# Designing a minibinder against a polyhydroxyalkanoic acid synthase

How can a small protein cover a largely hydrophobic surface while accommodating the polar and charged groups scattered around it? This site, on polyhydroxyalkanoic acid synthase from Hyphomicrobiales, mixes aliphatic and aromatic side chains with several lysines. The 75-residue binder meets it with two helices.

Target sequence: MSRNITLSFPHGMTAPEAQQKADAGIRKVFTQYQDKLSSHDIRWTGSHADISVGALGQSLSGTLDIDATNAVVTVALPWLLAPLADKIEGFLKNQGQILLEKK

Starting binder: QSHGSLSPATRFAIKLKLFILVPILTFLMILIAKENGGNVPEDLEVEEEEFEEEREMTEEMQKNTLKFVKELMNQ

The predicted pose of the binder on its target:
Amino acid sequence: MSRNITLSFPHGMTAPEAQQKADAGIRKVFTQYQDKLSSHDIRWTGSHADISVGALGQSLSGTLDIDATNAVVTVALPWLLAPLADKIEGFLKNQGQILLEKK
Amino acid sequence: QSHGSLSPATRFAIKLKLFILVPILTFLMILIAKENGGNVPEDLEVEEEEFEEEREMTEEMQKNTLKFVKELMNQ
Repeated sequence: MSRNITLSFPHGMTAPEAQQKADAGIRKVFTQYQDKLSSHDIRWTGSHADISVGALGQSLSGTLDIDATNAVVTVALPWLLAPLADKIEGFLKNQGQILLEKK
Repeated sequence: QSHGSLSPATRFAIKLKLFILVPILTFLMILIAKENGGNVPEDLEVEEEEFEEEREMTEEMQKNTLKFVKELMNQ
């Protein structure tokens, strides 16, 4: 049993700019952890990306879709992480609010 | 954009990093802990980079993720 986490947020720029920054940012994360990963890949089809990483015989995959205003991220958790999906999603949403909420 | 708030590009980079880095890091920490008999590695850090505002946020994300995974593994 696997779980998908879907998150959407505005990117606040042009779609080509958002795609360029997304590609660079994702590759930076891959480089940062490449010694721990057995595989990593990002493939663009237009403004849609298929993203995957592998480690220790398991894989984590996801997608990124960039439209004119929003980026939509999906994370497909392997069955090992599926029971934790609600906690992971809550953590992501909480950290996103804390890190980006300024008054 | 010159009002002292984060730029749209910076906000996007932070959210993107959060939604990509944290799931990957959680994935790695749990897998390594399973291999090590349930112990979460505390020394899963990369070399410090001298650059930037992003360094502070990346370090904060890593620390928060380590705490989160430790709580998950402690039941």

All structures and binding effects here come from computation, not experiment. Each round makes substitutions in the template, the best binder so far, and is judged against it.

## Round 1

What happens on changing phenylalanine 12 to tryptophan, isoleucine 14 to leucine and isoleucine 30 to lysine? Phe12 nestles among target residues including Phe9, Met13 and Ala18, while Ile14 touches target Leu99 and Ile30 target Leu81.

Prediction: The set is computed to be strongly unfavorable, giving no reliable binding pose. Crowding by tryptophan or a charge beside leucine could be responsible, but neither is tested alone.

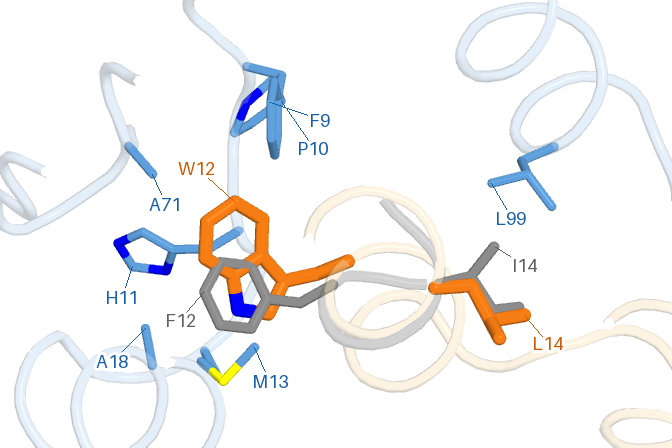
Phe12 to tryptophan and Ile14 to leucine near target Phe9, Met13 and Leu99, with old side chains gray, new ones orange and target residues blue. Dashes in these pictures mark polar contacts in a single prediction; the discussion ignores those that don't recur across predictions.

## Round 2

Does changing isoleucine 32 to leucine matter? Ile32 only grazes target Leu56.

Prediction: The substitution is predicted to be harmless, and the template stays. Leu32 rests against target Leu56, but exchanging similar hydrocarbons here apparently adds little.

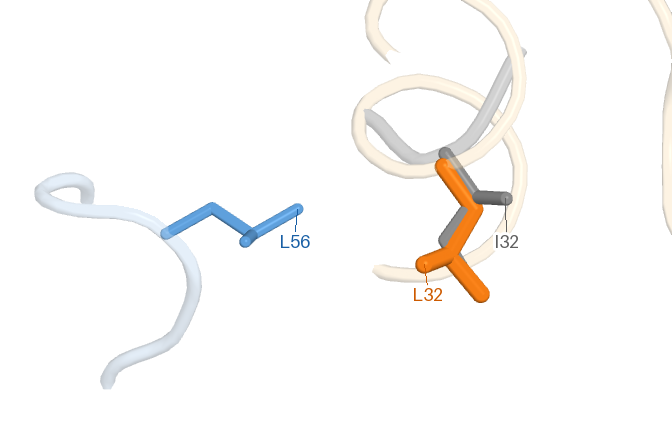
Ile32 to leucine, beside target Leu56.

## Round 3

What about glutamate 35 to lysine with threonine 65 to valine? The old residues just brush target Leu56 and Phe91, respectively.

Prediction: The computed effect is neutral, so neither is kept. Lys35 remains peripheral. Val65 packs against target Phe91, perhaps offsetting the loss of binder Asn64's hydrogen bond to target Gln95.

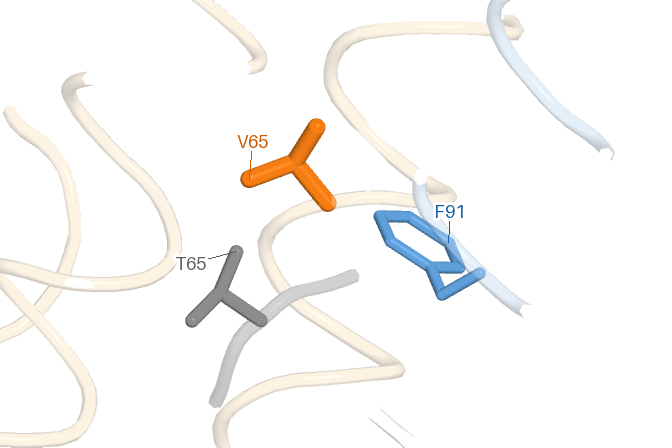
Thr65 to valine, beside target Phe91.

## Round 4

How do isoleucine 14 to leucine, leucine 16 to lysine and isoleucine 32 to leucine fare together? The originals touch target Leu99, Ala22 and, faintly, Leu56.

Prediction: They are predicted to be very harmful, and no dependable pose emerges. Leu32 is tolerated alone, so suspicion falls on a charge in Leu16's nonpolar setting, or on Leu14, also present in round 1.

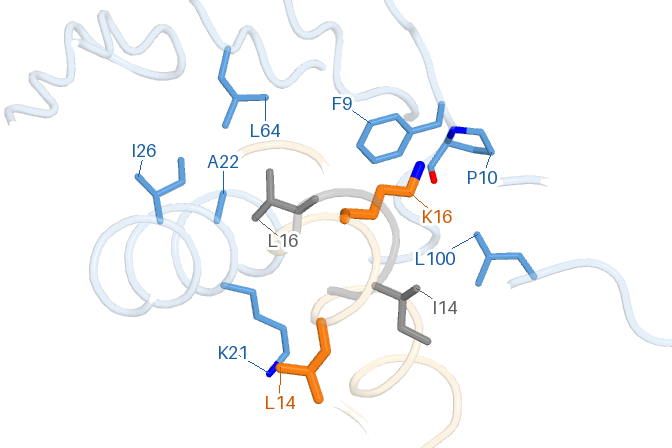
Leu16 to lysine and Ile14 to leucine, laid onto the template's pose near target Phe9, Ala22 and Leu64.

## Round 5

What follows from leucine 21 to alanine and leucine 25 to arginine? Both leucines contact target Tyr33, and Leu21 also meets target Val29.

Prediction: This pair is computed to be strongly favorable and becomes the template. Ala21 keeps the Val29 contact, while Arg25 both packs against Tyr33 and hydrogen-bonds to it. The smaller alanine may make room for arginine, though their contributions cannot be separated. Binder Arg11 also gains a hydrogen bond to the backbone of target Lys103.

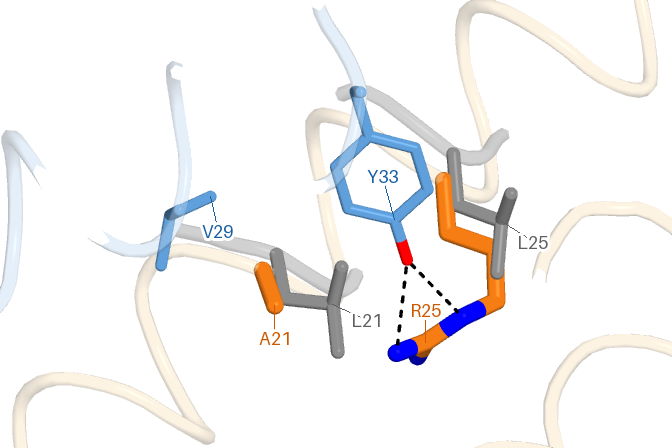
Leu21 to alanine and Leu25 to arginine, beside target Val29 and Tyr33.

## Round 6

What does arginine 11 to leucine do? Arg11 lies against target Lys103 and hydrogen-bonds to its backbone.

Prediction: The change is predicted to be helpful and is carried forward. Leu11 keeps the packing without the hydrogen bond. Removing a positive charge near target Lys102 and Lys103 may outweigh that loss.

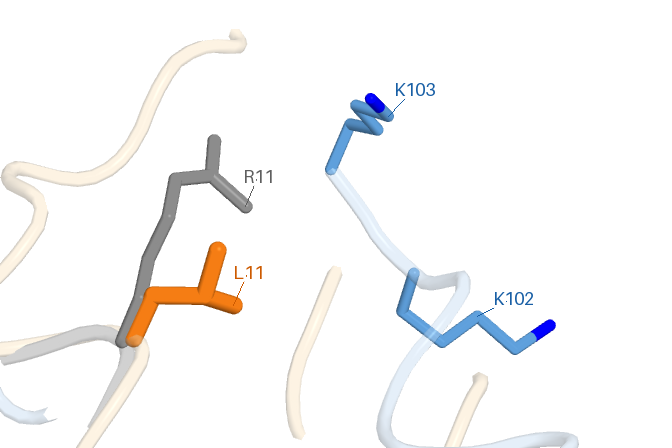
Arg11 to leucine, beside target Lys102 and Lys103.

## Round 7

What is the effect of lysine 17 to valine? Lys17 touches target Gly25 and Val29, close to the like charge of target Lys28.

Prediction: Valine is computed to be unfavorable and is dropped. It retains both contacts and removes the charge, while binder Ile20 loses target Ile26. Valine's short, branched side chain may suit this helical position poorly.

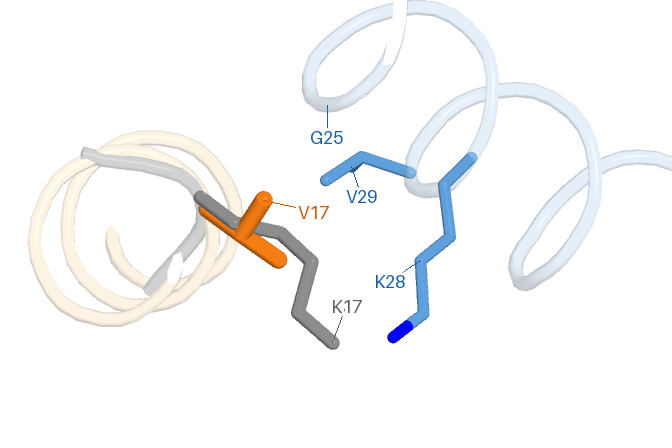
Lys17 to valine, near target Gly25, Lys28 and Val29.

## Round 8

How does the binder respond to isoleucine 20 to methionine, phenylalanine 27 to histidine and asparagine 64 to leucine? Ile20 contacts target Ile26 and Val73, Phe27 sits among target residues including Val53, Leu60 and Pro78, and Asn64 hydrogen-bonds to target Gln95.

Prediction: The trio is predicted to be severely harmful, leaving no trustworthy pose. Polar histidine may fit the greasy pocket badly, and leucine cannot supply asparagine's hydrogen bond; either could contribute.

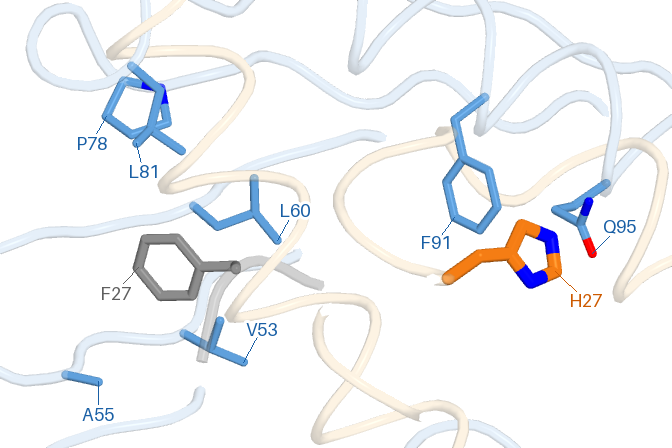
Phe27 to histidine, laid onto the template's pose near target Val53, Leu60 and Pro78.

## Round 9

What comes of isoleucine 24 to leucine, arginine 25 to methionine and asparagine 64 to tyrosine? Ile24 contacts target Tyr33 and Val53; Arg25 and Asn64 hydrogen-bond to target Tyr33 and Gln95, respectively.

Prediction: The computed result is highly unfavorable. Leu24 and Met25 preserve their packing, but both hydrogen bonds vanish and Tyr64 hardly reaches the target. The lost polar contacts are a plausible cause.

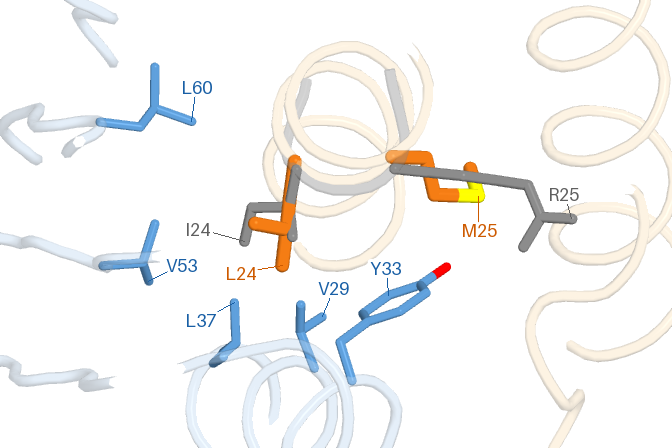
Ile24 to leucine and Arg25 to methionine, near target Tyr33 and Val53.

## Round 10

What results from leucine 16 to phenylalanine, phenylalanine 19 to tryptophan and threonine 26 to arginine? Leu16 meets target Ala22 and Leu64, Phe19 lies among target residues including Leu7, Phe9 and Val73, and Thr26 skims target Phe91.

Prediction: These are predicted to be very harmful, with no credible pose. All three enlarge the side chain, so overcrowding is a reasonable guess.

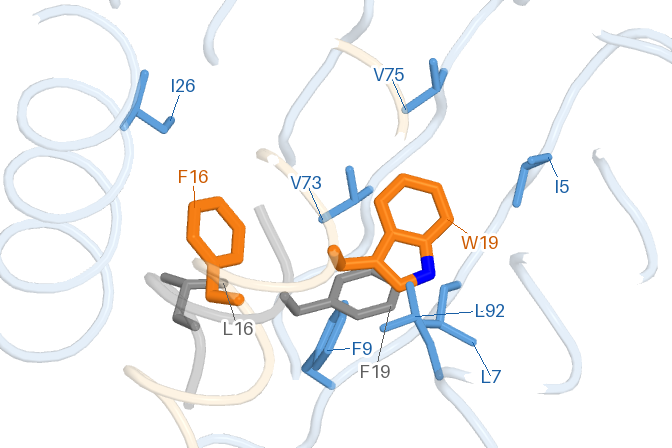
Phe19 to tryptophan and Leu16 to phenylalanine, near target Leu7, Phe9 and Val73.

## Round 11

And alanine 9 to methionine with leucine 16 to aspartate? Ala9 touches target Met13 and Lys21, and Leu16 target Ala22 and Leu64.

Prediction: The pair is computed to be strongly unfavorable. Met9 keeps alanine's partners, but Asp16 loses Leu64, and binder Lys15 loses hydrogen bonds to the backbone of target Leu99 and Lys102. A carboxylate in nonpolar surroundings is the likelier cause.

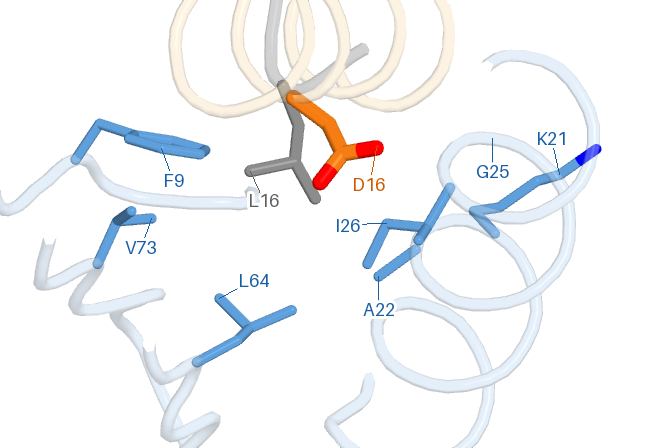
Leu16 to aspartate, near target Ala22, Ile26 and Leu64.

## Round 12

How does lysine 17 to arginine compare? Lys17 rests on target Gly25 and Val29, near target Lys28.

Prediction: Arginine is predicted to be harmless, leaving the template unchanged. It adds contact with Lys28, despite their like charges. Together with round 7, this suggests that length or helix preference matters more here than repulsion.

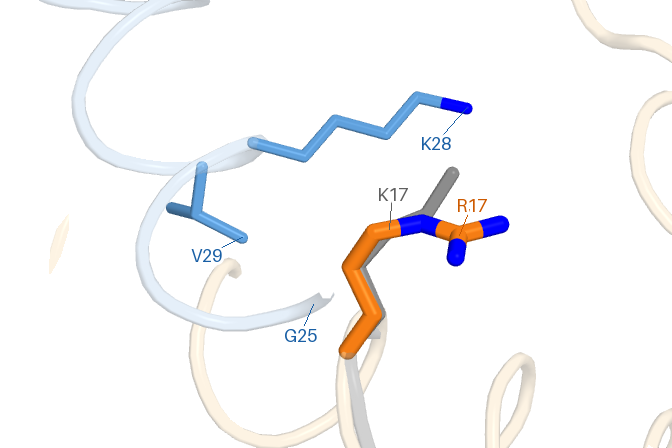
Lys17 to arginine, near target Gly25, Lys28 and Val29.

## Round 13

What happens with leucine 11 to arginine, alanine 21 to lysine and arginine 25 to leucine? The old residues touch target Lys103, Val29 and Tyr33, respectively, the last through a hydrogen bond as well as packing.

Prediction: Together they are computed to be highly unfavorable. Arg11 leaves Lys103, Lys21 reaches Tyr33, and Leu25 cannot hydrogen-bond. Binder Lys15 again loses hydrogen bonds to the target backbone. Reversing two adopted substitutions probably contributes, though Lys21 may share the blame.

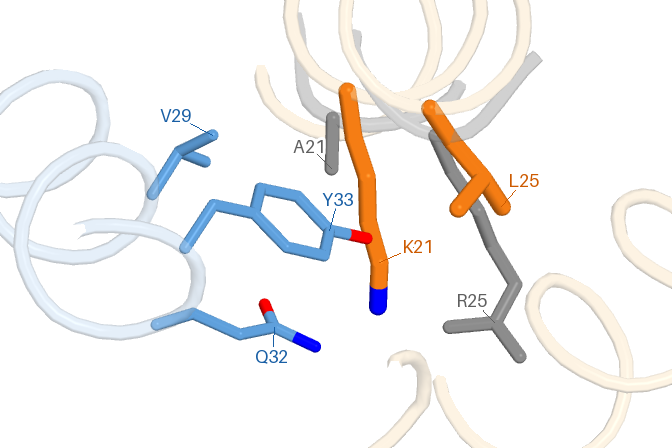
Ala21 to lysine and Arg25 to leucine, near target Val29, Gln32 and Tyr33.

## Round 14

What about proline 23 to leucine and isoleucine 24 to methionine? Pro23 contacts target Val75 and Leu92, and Ile24 target Tyr33 and Val53.

Prediction: The computed effect is neutral, and neither is adopted. Leu23 additionally reaches target Leu60, and Met24 target Val29 and Phe30. Losses elsewhere, including binder Phe19's contact with target Val73, may cancel these gains.

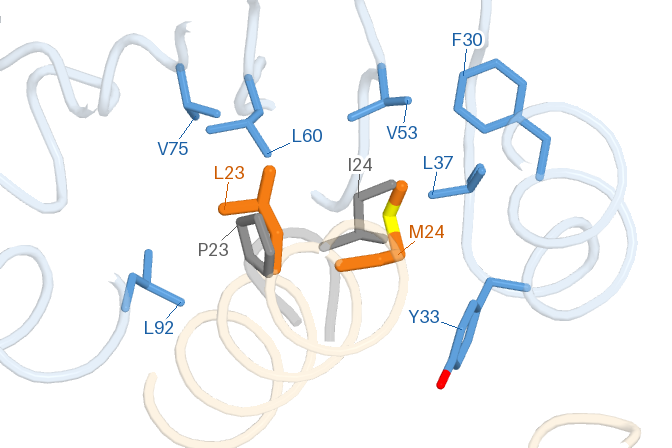
Ile24 to methionine and Pro23 to leucine, near target Phe30, Leu60 and Val75.

## Round 15

What does phenylalanine 68 to isoleucine do? Phe68, on the second helix, lies against target Lys87, Ile88 and Phe91.

Prediction: This single substitution is predicted to be very harmful. The pose shifts, and Ile68 touches Leu84 and Lys87 while losing Ile88 and Phe91. Binder Lys15 also loses hydrogen bonds to the target backbone. The broad aromatic ring seems to hold the binder in register.

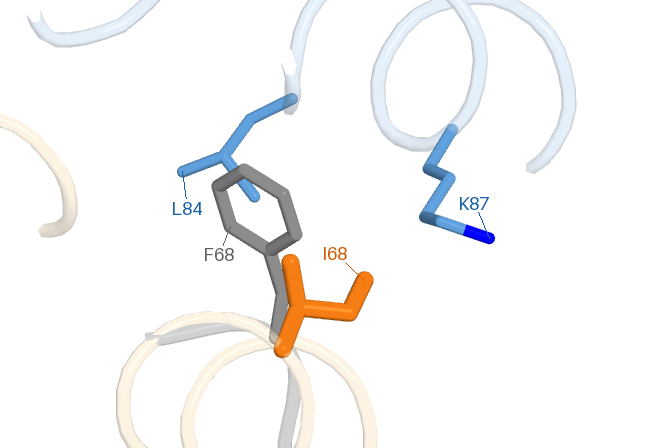
Phe68 to isoleucine near target Leu84 and Lys87, with the old binder laid onto the new pose.

## Round 16

How do alanine 9 to lysine, proline 23 to valine and asparagine 39 to lysine fare? Ala9 touches target Met13 and Lys21, Pro23 touches target Val75 and Leu92, and Asn39, in a loop, has no lasting target contact.

Prediction: The set is computed to be favorable and becomes the template. Lys9 forms a salt bridge with target Glu17, Val23 keeps proline's partners, and Lys39 stays off the interface. The ion pair or a more regular helix could explain the gain, but neither is isolated.

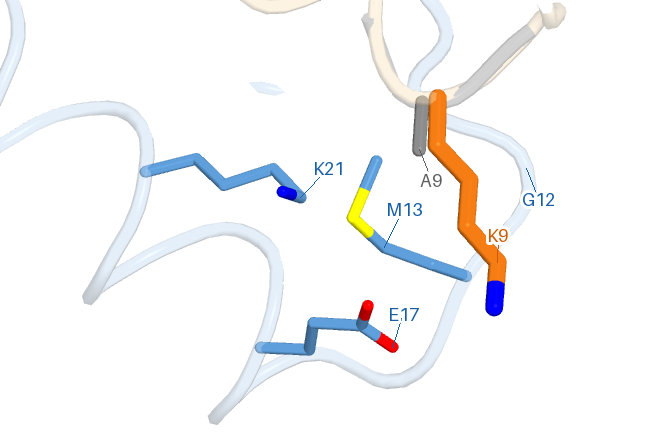
Ala9 to lysine, near target Met13, Glu17 and Lys21.

## Round 17

Does leucine 18 to valine make a difference? Leu18 rests against target Leu99.

Prediction: Valine is predicted to be harmless, and the template stands. Val18 still reaches Leu99, so the shorter side chain appears sufficient.

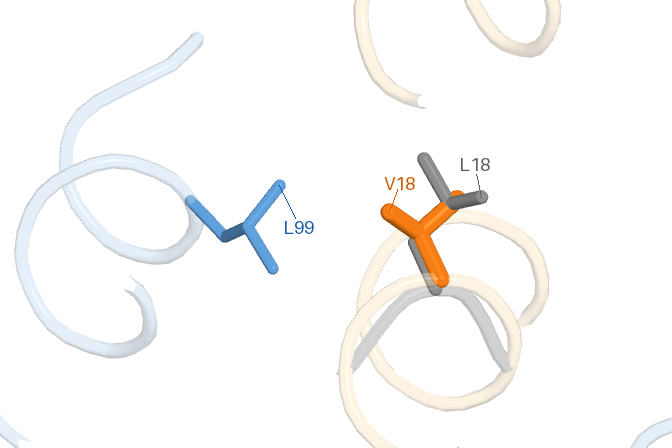
Leu18 to valine, beside target Leu99.

## What this target wants from a binder

The best design is the round 16 template, predicted to be far more favorable than the start. It carries Lys9, Leu11, Ala21, Val23, Arg25 and Lys39.

Final binder: QSHGSLSPKTLFAIKLKLFIAVVIRTFLMILIAKENGGKVPEDLEVEEEEFEEEREMTEEMQKNTLKFVKELMNQ

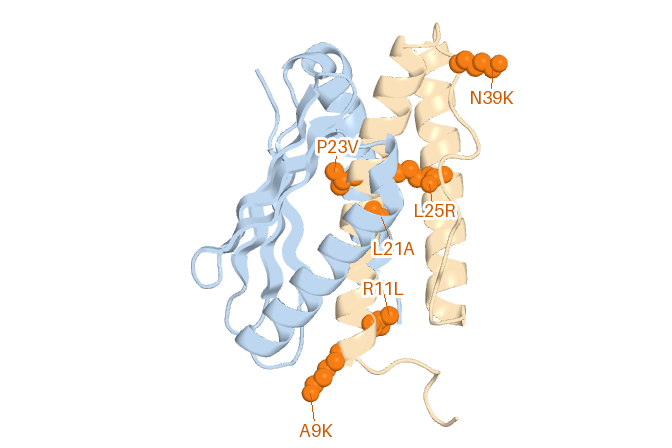
The final complex, with the target pale blue, the binder pale orange and side chains that differ from the start as orange spheres.

The predictions favor a hydrophobic core of binder Phe12, Leu16, Phe19 and Phe27, supported by an aromatic residue at 68 against target Ile88 and Phe91. Of these, only Phe68 is tested alone. Binder positions 18, 23, 24 and 32 tolerate the aliphatic alternatives tried.

Around that core, they favor small Ala21 paired with Arg25 at target Tyr33, leucine at 11 beside target Lys103, and a long side chain such as lysine or arginine at 17. The preferred design also has Lys9 facing target Glu17, Lys15 bonding to the target backbone and Asn64 bonding to target Gln95.

The predictions argue against valine at 17, isoleucine at 68, and combinations that put charge at 16, enlarge the core aromatics, make 27 polar or remove Arg25's hydrogen bond.